# Fitting a nanobody to a HIT family protein

This site on a HIT family protein from Nocardia posed a mixed chemical problem. Glutamates lay among prolines and other nonpolar residues on its loops and helices, so a binder had to cover greasy surface while leaving the carboxylates with partners or water.

Target: MVLADELVVVTHRPAQGDWVRPGYLFVEPRRHAATLDRLDDTETIAFARTVRSSISALRQVLEPAHVFTFVAGLSIAGVHLHQHVLTRPVGTARDVAWHNADSPDAPQIHASELDGLCTELAAAMSD

Starting nanobody: QVQLVEYGGGSVQAGGYLRLSCVASGSTPIISTMGWYRQAPGKERELVASITRAGIGLYADSVKGRFTISRDNAKNTVYLQMNSLKPEDTAVYYCAAADKERKEFIYWGQGTQVTVSS

The two are predicted to dock like this:
């Protein structure tokens, strides 16, 4: 987990083995909402500010070439709104698809580094 | 305005190890991520590993678990510890650096030869 408050949670995508693409975050409202238009004004403001802070923290800590944001999977029953926020590291080969977090050609960190990364991202988000 | 110089290349037998270093000089405060590329004869230059100013090291699949990148920001130096070397690691290794604004590797060293014999 990166950060949680009363309205919003930020988590890093978990490692599936010993290695993980760094800087793939999920921003989620705490209350179950299927889509963004189901948030009230207070929740919407908190969600948007958290996405902005997540992008800024990723740029500070990981120095990515690009940061992408998107929402997907909304056609799956029971899926709760979450914003994908993910980085493309400097030096990623151009033929690696930007949305493919599991590509073996994307640069990765060892999974043991993930807790430290989440701590640094949380600190950068409080700035 | 940034110069990069590599050290530590050479020849070893398979299973051996080498440590490369790269010292940056000139307008070094503009440097963000540093890294290592390599190019074998007849192949395209490929990223081996990179490291941010915060010390977050990223690795290509071919070197994961065998190579370790590290960085000393006070000395403007990046290191590549290469363990369990294979003949397939034979290449010219290039130090590279990105600047804070361009978000791509634009500064390059002249390269150092690494040769791994069977």
């Amino acid at each position: 987990m990166v950060l949680a408050d009363e309205l919003v949670v930020v988590t890093h995508r978990p490692a599936q083995g010993d290695w993980v693409r760094p800087g793939y975050l999920f921003v989620e409202p705490r209350r179950h909402a299927a889509t963004l238009d189901r948030l009230d004004d207070t929740e919407t403001i908190a969600f948007a500010r958290t996405v902005r802070s997540s992008i800024s923290a990723l740029r500070q800590v990981l120095e990515p070439a690009h940061v992408f944001t998107f929402v997907a999977g909304l056609s799956i029953a029971g899926v709760h709104l979450h914003q994908h926020v993910l980085t493309r590291p400097v030096g990623t080969a151009r033929d690696v698809a930007w949305h493919n977090a599991d590509s073996p050609d994307a640069p990765q960190i060892h999974a043991s580094e993930l807790d430290g990364l989440c701590t640094e991202l949380a600190a950068a988000m409080s700035d | 305005q940034v110069q990069l110089v590599e050290y530590g290349g050479g020849s070893v037998q398979a299973g051996g190890y080498l440590r490369l270093s790269c010292v940056a000089s000139g307008s070094t405060p503009i440097i963000s991520t540093m890294g290592w590329y390599r190019q074998a004869p007849g192949k395209e230059r490929e990223l081996v590993a990179s490291i941010t100013r915060a010390g977050i090291g990223l690795y290509a699949d071919s070197v994961k678990g065998r190579f370790t990148i590290s960085r000393d920001n006070a000395k403007n130096t990046v290191y590549l510890q290469m363990n369990s070397l294979k003949p397939e690691d034979t290449a010219v290794y290039y130090c590279a650096a990105a600047d804070k604004e361009r978000k791509e590797f634009i500064y390059w060293g002249q390269g150092t030869q690494v040769t791994v014999s069977s």

All structures were predicted, and each outcome came from comparing computed interfaces, with nothing measured. Numbering runs sequentially along each chain, not by an antibody scheme, and residues belong to the binder unless labelled as the target's.

## CDR3 and the CDR2 face

Round 1 changed Lys103 to Gly in CDR3, where the lysine had rested against target Ala65. Predicted binding was greatly diminished, and the starting sequence remained the working design. The variant could not be placed reliably, so any explanation, such as lost packing or a floppier loop, was a guess.

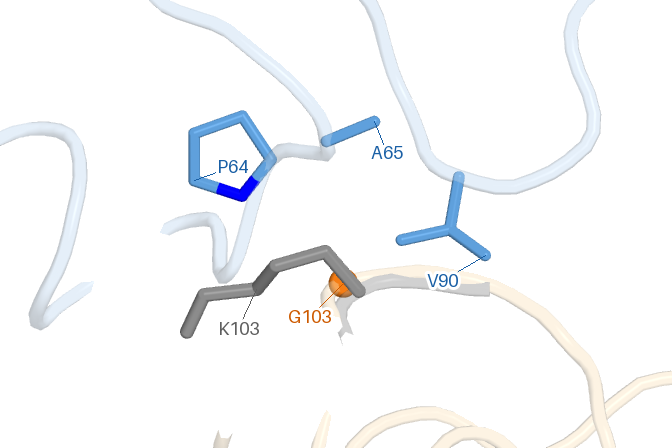
Lys103 to Gly near target Pro64, Ala65 and Val90, with the old side chain gray, the new one orange and target residues blue. Here and below, any dashes link polar atoms that lie close in one sampled model; the text follows the consensus of the predictions, so the two can differ.

Round 2 took Gly57 to Arg in CDR2. The glycine had only grazed target Gln108 and Ile109. The predicted advantage went to the variant, which became the working design. Arg57 formed a salt bridge with target Glu113, probably the source of the gain. Ile56 also picked up target Val61 and Leu117, and Leu47 met target Pro107.

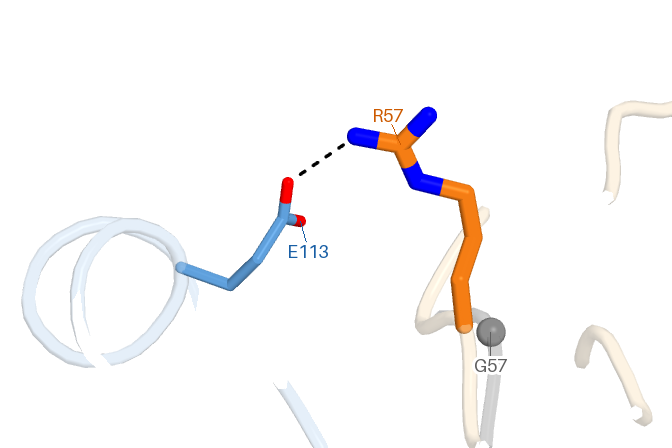
Gly57 to Arg beside target Glu113.

Round 3 combined Thr33 to His in CDR1 with Leu58 to Phe in CDR2. Thr33 had hydrogen bonded to target Glu63 through both backbone and side chain, while Leu58 lay against target Pro22, Pro89, Pro107 and Ile109. The modelled interaction lost strength against the working design. Phe58 kept the same partners, but His33 traded the hydrogen bonds for packing against target Glu63 and Val90, and Thr52 lost its contacts. Disruption around that glutamate seemed the likelier cause, though neither replacement was tested alone.

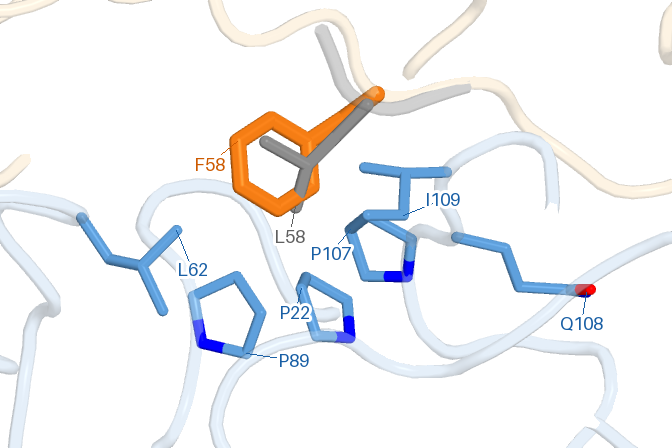
Leu58 to Phe among target Pro22, Pro89, Pro107 and Ile109.

## Around target Glu63

Round 4 examined Thr52 to Pro in CDR2. The threonine had touched target Leu62 and Glu63 and hydrogen bonded to the backbone of target Val61. Predicted binding was greatly enhanced, and Pro52 was carried forward. It kept the packing without the hydrogen bond, while Ile56 lost target Val61. These contacts did not explain the gain, but proline may have stiffened the loop in a suitable shape.

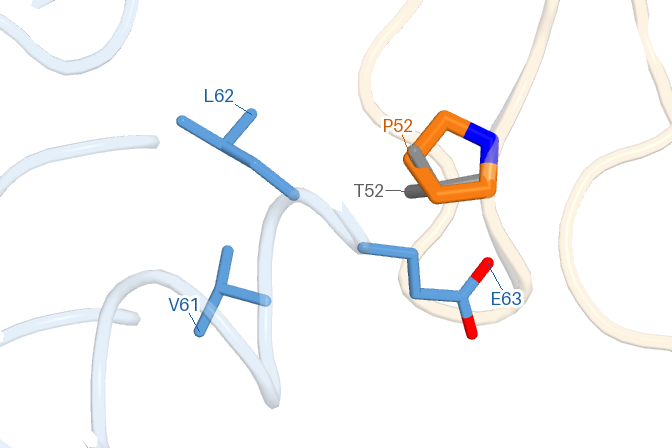
Thr52 to Pro beside target Val61, Leu62 and Glu63.

Round 5 paired Arg102 to Tyr with Lys103 to Arg in CDR3. Arg102 had no lasting partner, and Lys103 now sat near the like charge of target Arg59. The computed comparison was a tie, so the working design stood. Tyr102 found no partner either, and Arg103 preserved the charge pairing, which probably left little changed.

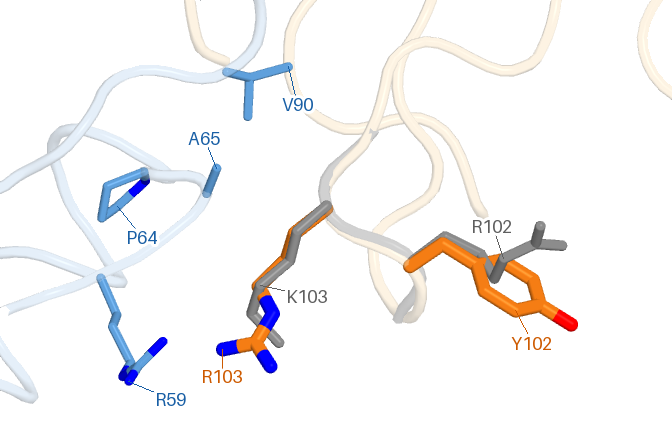
Arg102 to Tyr and Lys103 to Arg, with target Arg59, Pro64, Ala65 and Val90.

Round 6 tried Thr33 to Arg with Glu104 to Trp. Thr33 had been hydrogen bonded to target Glu63, whereas Glu104 in CDR3 only brushed target Val90. The modelled interaction lost much of its strength. No trustworthy pose emerged. Either bulky newcomer could have crowded the interface.

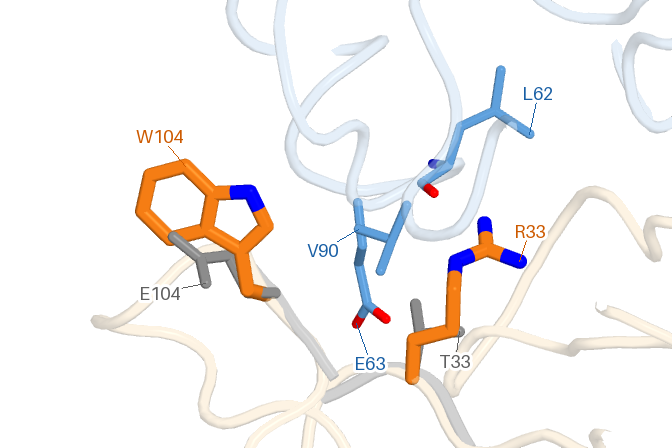
Thr33 to Arg and Glu104 to Trp, laid onto the earlier pose near target Leu62, Glu63 and Val90.

Round 7 changed Arg53 to Lys in CDR2. The arginine had held target Glu63 through packing, a backbone hydrogen bond and a salt bridge. Predicted binding was essentially unaffected, and Arg53 stayed. Lysine kept everything except the salt bridge, suggesting that this ion pair contributed little.

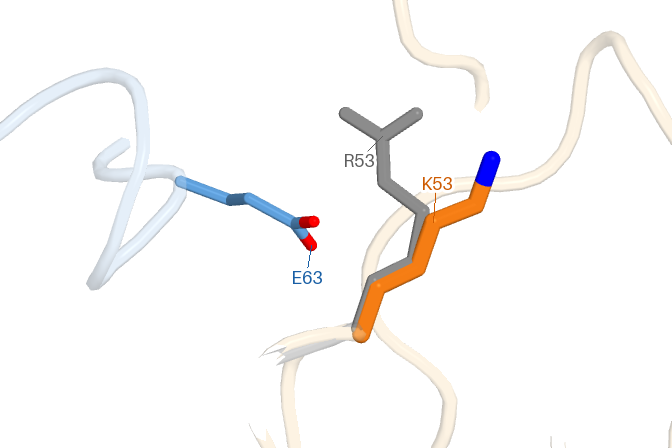
Arg53 to Lys beside target Glu63.

Round 8 brought Leu58 to His and Lys103 to Pro. Leu58 had occupied the target's proline-rich patch, and Lys103 lay near target Arg59. The predicted advantage stayed with the working design. His58 lost target Pro89 and Arg53 lost its salt bridge, although Pro103 touched target Ala65 and Ile56 reached target Ile109. A polar ring on a nonpolar patch was a plausible cost, as was a constrained CDR3.

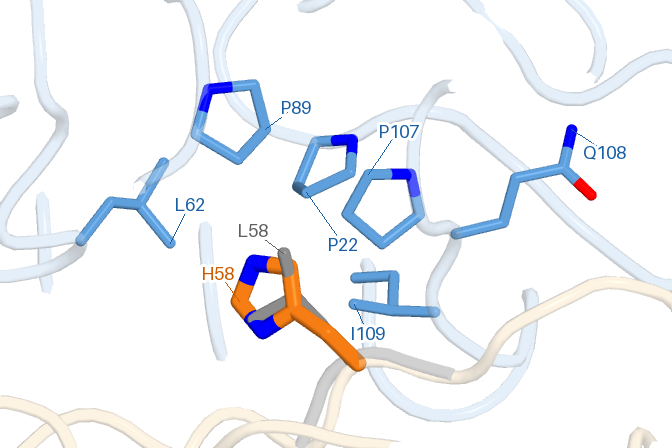
Leu58 to His among target Pro22, Pro89, Pro107 and Ile109.

Round 9 took Ser32 to Gly in CDR1, where the serine had skimmed target Glu63. The modelled interaction kept its strength, and the replacement was not adopted. Glycine made the same marginal contact, and Lys103 no longer sat close to target Arg59. The serine hydroxyl apparently mattered little.

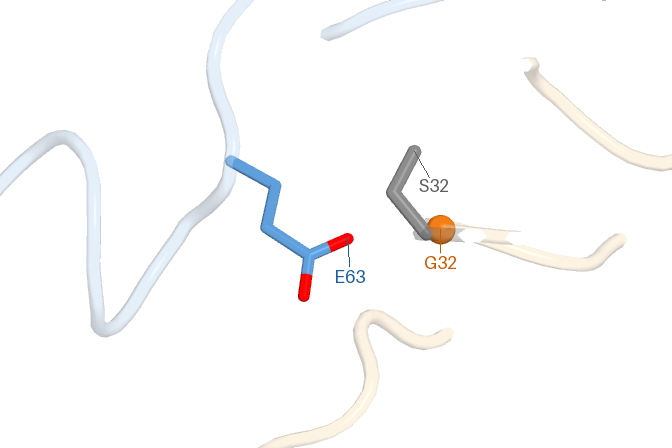
Ser32 to Gly near target Glu63.

## Target Glu113 and the Val90 loop

Round 10 combined Arg57 to Gly with Leu58 to Trp. Arg57 had paired with target Glu113, and Leu58 had covered the proline-rich patch. Predicted binding was sharply diminished. The salt bridge vanished, while Trp58 added target Leu62 to its partners and Ile56 exchanged that residue for target Ile109. Round 2 pointed to the missing arginine, though tryptophan's share remained unknown.

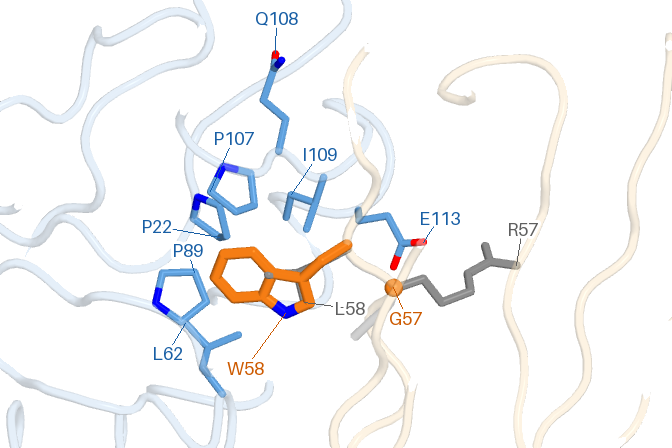
Arg57 to Gly and Leu58 to Trp, with target Pro22, Leu62, Pro89, Pro107 and Glu113.

Round 11 changed Phe105 to Tyr in CDR3, whose ring had lain against target Val90 and Gly91. Predicted binding came out level, and Phe105 stayed. Tyrosine kept both contacts, suggesting room for a hydroxyl. Elsewhere, Ile56 regained target Val61 and Leu58 lost target Pro89.

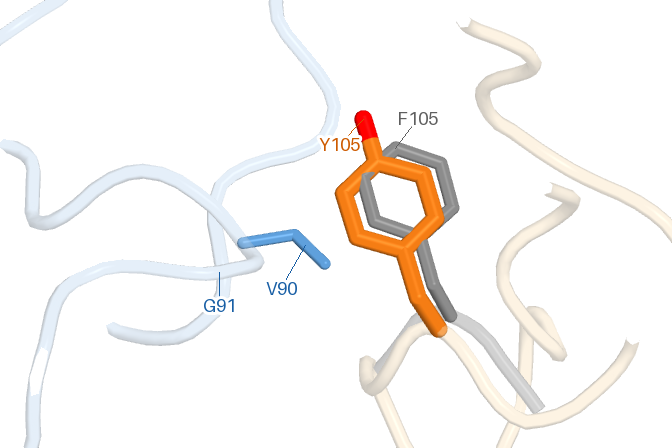
Phe105 to Tyr beside target Val90 and Gly91.

Round 12 tried Phe105 to His at the same contact with target Val90 and Gly91. The modelled interaction was far weaker than the working design's. Histidine made no consistent contact, although framework Tyr37 now touched target Gly91. The smaller, more polar ring probably covered this loop poorly.

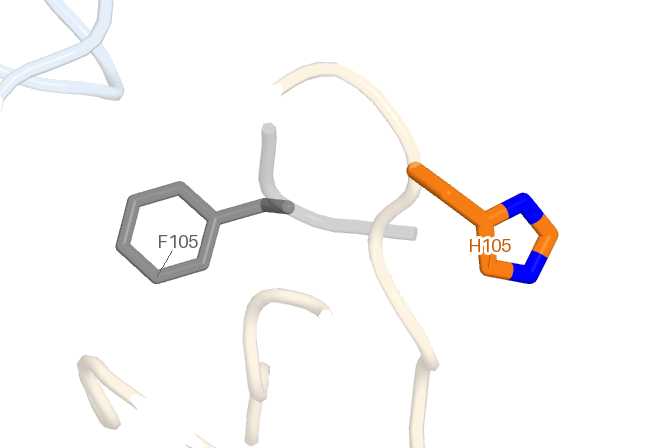
Phe105 to His, with the old binder laid onto the new pose and no target residue close enough to draw.

Round 13 examined Arg57 to Ser, replacing the salt bridge partner of target Glu113. Predicted binding fell steeply. Serine only grazed target Gln108, Ile109 and Glu113, presumably lacking both the reach and the charge.

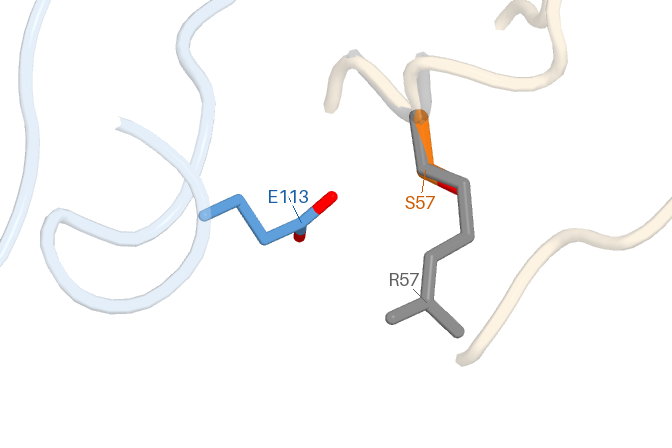
Arg57 to Ser near target Glu113.

## From target Trp19 to the helical face

Round 14 paired Arg53 to Val with Tyr59 to Trp in CDR2. Arg53 had engaged target Glu63, while Tyr59 leaned on target Trp19 and shared a backbone-to-backbone hydrogen bond with target Gln108. The working design held the predicted advantage. Both positions kept their packing and backbone bonds, but the salt bridge to target Glu63 went. Leu58 also lost target Pro89, and Ile56 gained target Val61. Similar shifts had been tolerated in rounds 7 and 11, so the contacts left this loss unexplained.

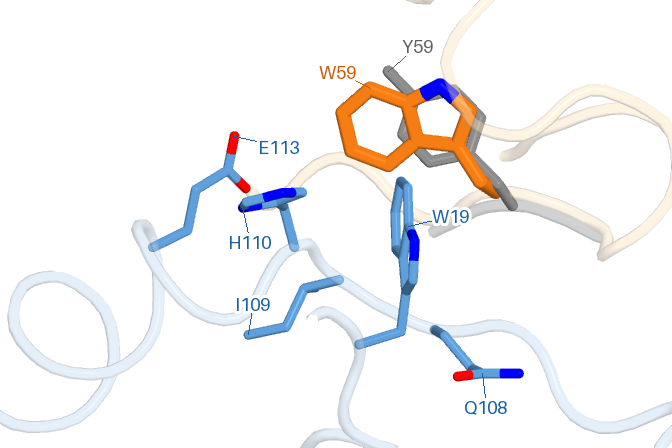
Tyr59 to Trp near target Trp19, Gln108 and Ile109.

Round 15 took Phe105 to Leu, where the ring had covered target Val90 and Gly91. The modelled interaction lost a great deal of strength. Leucine found no stable contact, Tyr37 met target Gly91, Arg53 lost its salt bridge and Lys103 left target Arg59. Hydrophobicity alone seemed insufficient without a broad, flat ring.

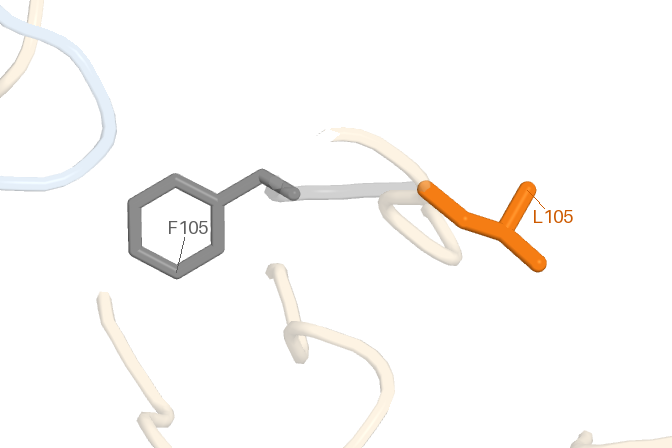
Phe105 to Leu, with the old binder laid onto the new pose and no target residue within drawing range.

Round 16 changed Tyr59 to Asp, at the contact with target Trp19 and Gln108. Predicted binding was diminished. Aspartate retained the packing and backbone bond, so the contacts gave no clear reason. Holding a carboxylate against the indole may have carried a desolvation cost.

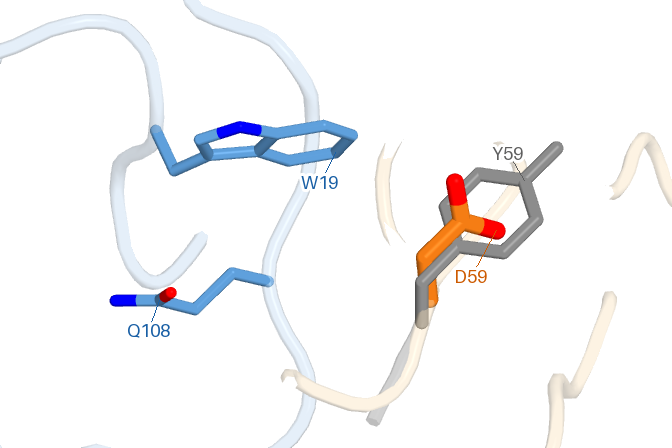
Tyr59 to Asp beside target Trp19 and Gln108.

Round 17 tried Arg57 to Tyr, again at the ion pair with target Glu113. The predicted advantage lay heavily with the working design. Tyrosine touched and hydrogen bonded to that glutamate, while Arg53 lost its salt bridge and Leu58 lost target Ile109. A rigid, neutral donor apparently could not stand in for a flexible cation.

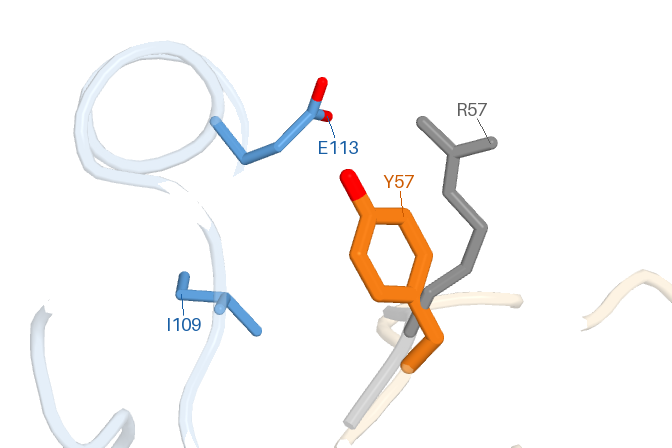
Arg57 to Tyr near target Ile109 and Glu113.

Round 18 combined Ile56 to Phe with Tyr59 to Met in CDR2. Ile56 had touched target Leu62 and Leu117, and Tyr59 had met target Trp19 and Gln108. The modelled interaction gained strength, and both replacements entered the working design. Phe56 spread across target Val61, Leu62, Glu113, Gly116, Leu117 and Glu120, while Met59 kept tyrosine's contacts. Arg57 exchanged its salt bridge for packing and a backbone hydrogen bond with target Glu113. The ring's wider coverage was a plausible reason, but the two replacements were never separated.

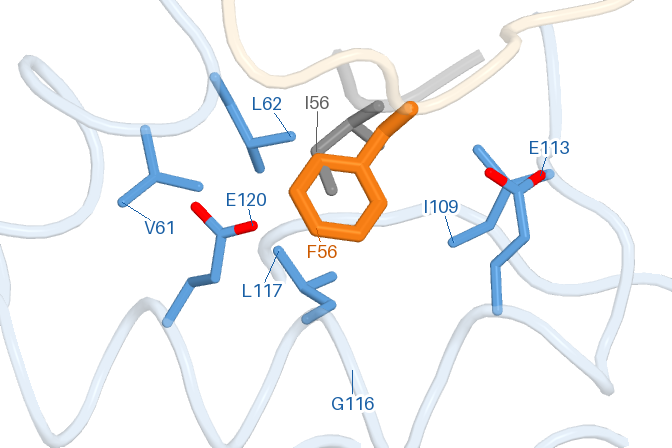
Ile56 to Phe among target Val61, Leu62, Glu113, Gly116, Leu117 and Glu120.

## The interface as a whole

The best design carried Thr52 to Pro, Ile56 to Phe, Gly57 to Arg and Tyr59 to Met. Its interface was confidently modelled, and its predicted binding was far better than the starting nanobody's.

Final nanobody: QVQLVEYGGGSVQAGGYLRLSCVASGSTPIISTMGWYRQAPGKERELVASIPRAGFRLMADSVKGRFTISRDNAKNTVYLQMNSLKPEDTAVYYCAAADKERKEFIYWGQGTQVTVSS

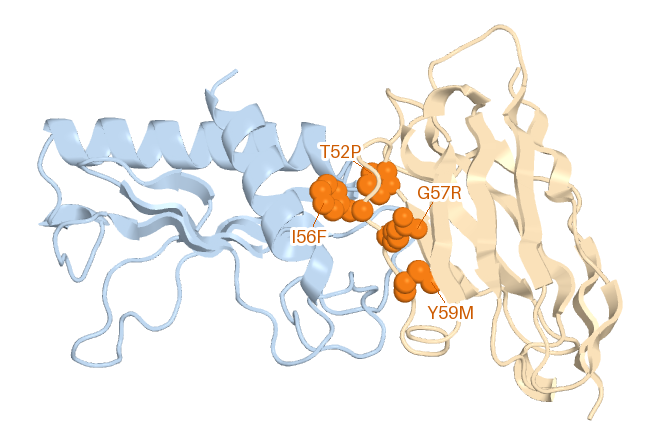
The final complex, with the target pale blue, the binder pale orange and side chains that differ from the start as orange spheres.

The predictions favored a binder built around CDR2, with proline at 52 against target Leu62 and Glu63, and arginine at 57 facing target Glu113. Leucine at 58 suited the proline-rich patch, although its alternatives were only tried alongside other replacements. Phenylalanine at 56 on the helical face and methionine at 59 by target Trp19 were favored as a pair. Outside CDR2, the favored designs kept Thr33 hydrogen bonded to target Glu63 and a phenylalanine or tyrosine ring at 105 over target Val90 and Gly91.

The predictions tolerated glycine at 32, lysine at 53, and tyrosine at 102 together with arginine at 103. They argued against glycine, serine or tyrosine at 57, aspartate at 59, glycine at 103, and histidine or leucine at 105. Bulky residues at 33 also looked unfavorable, on the weaker evidence of paired replacements.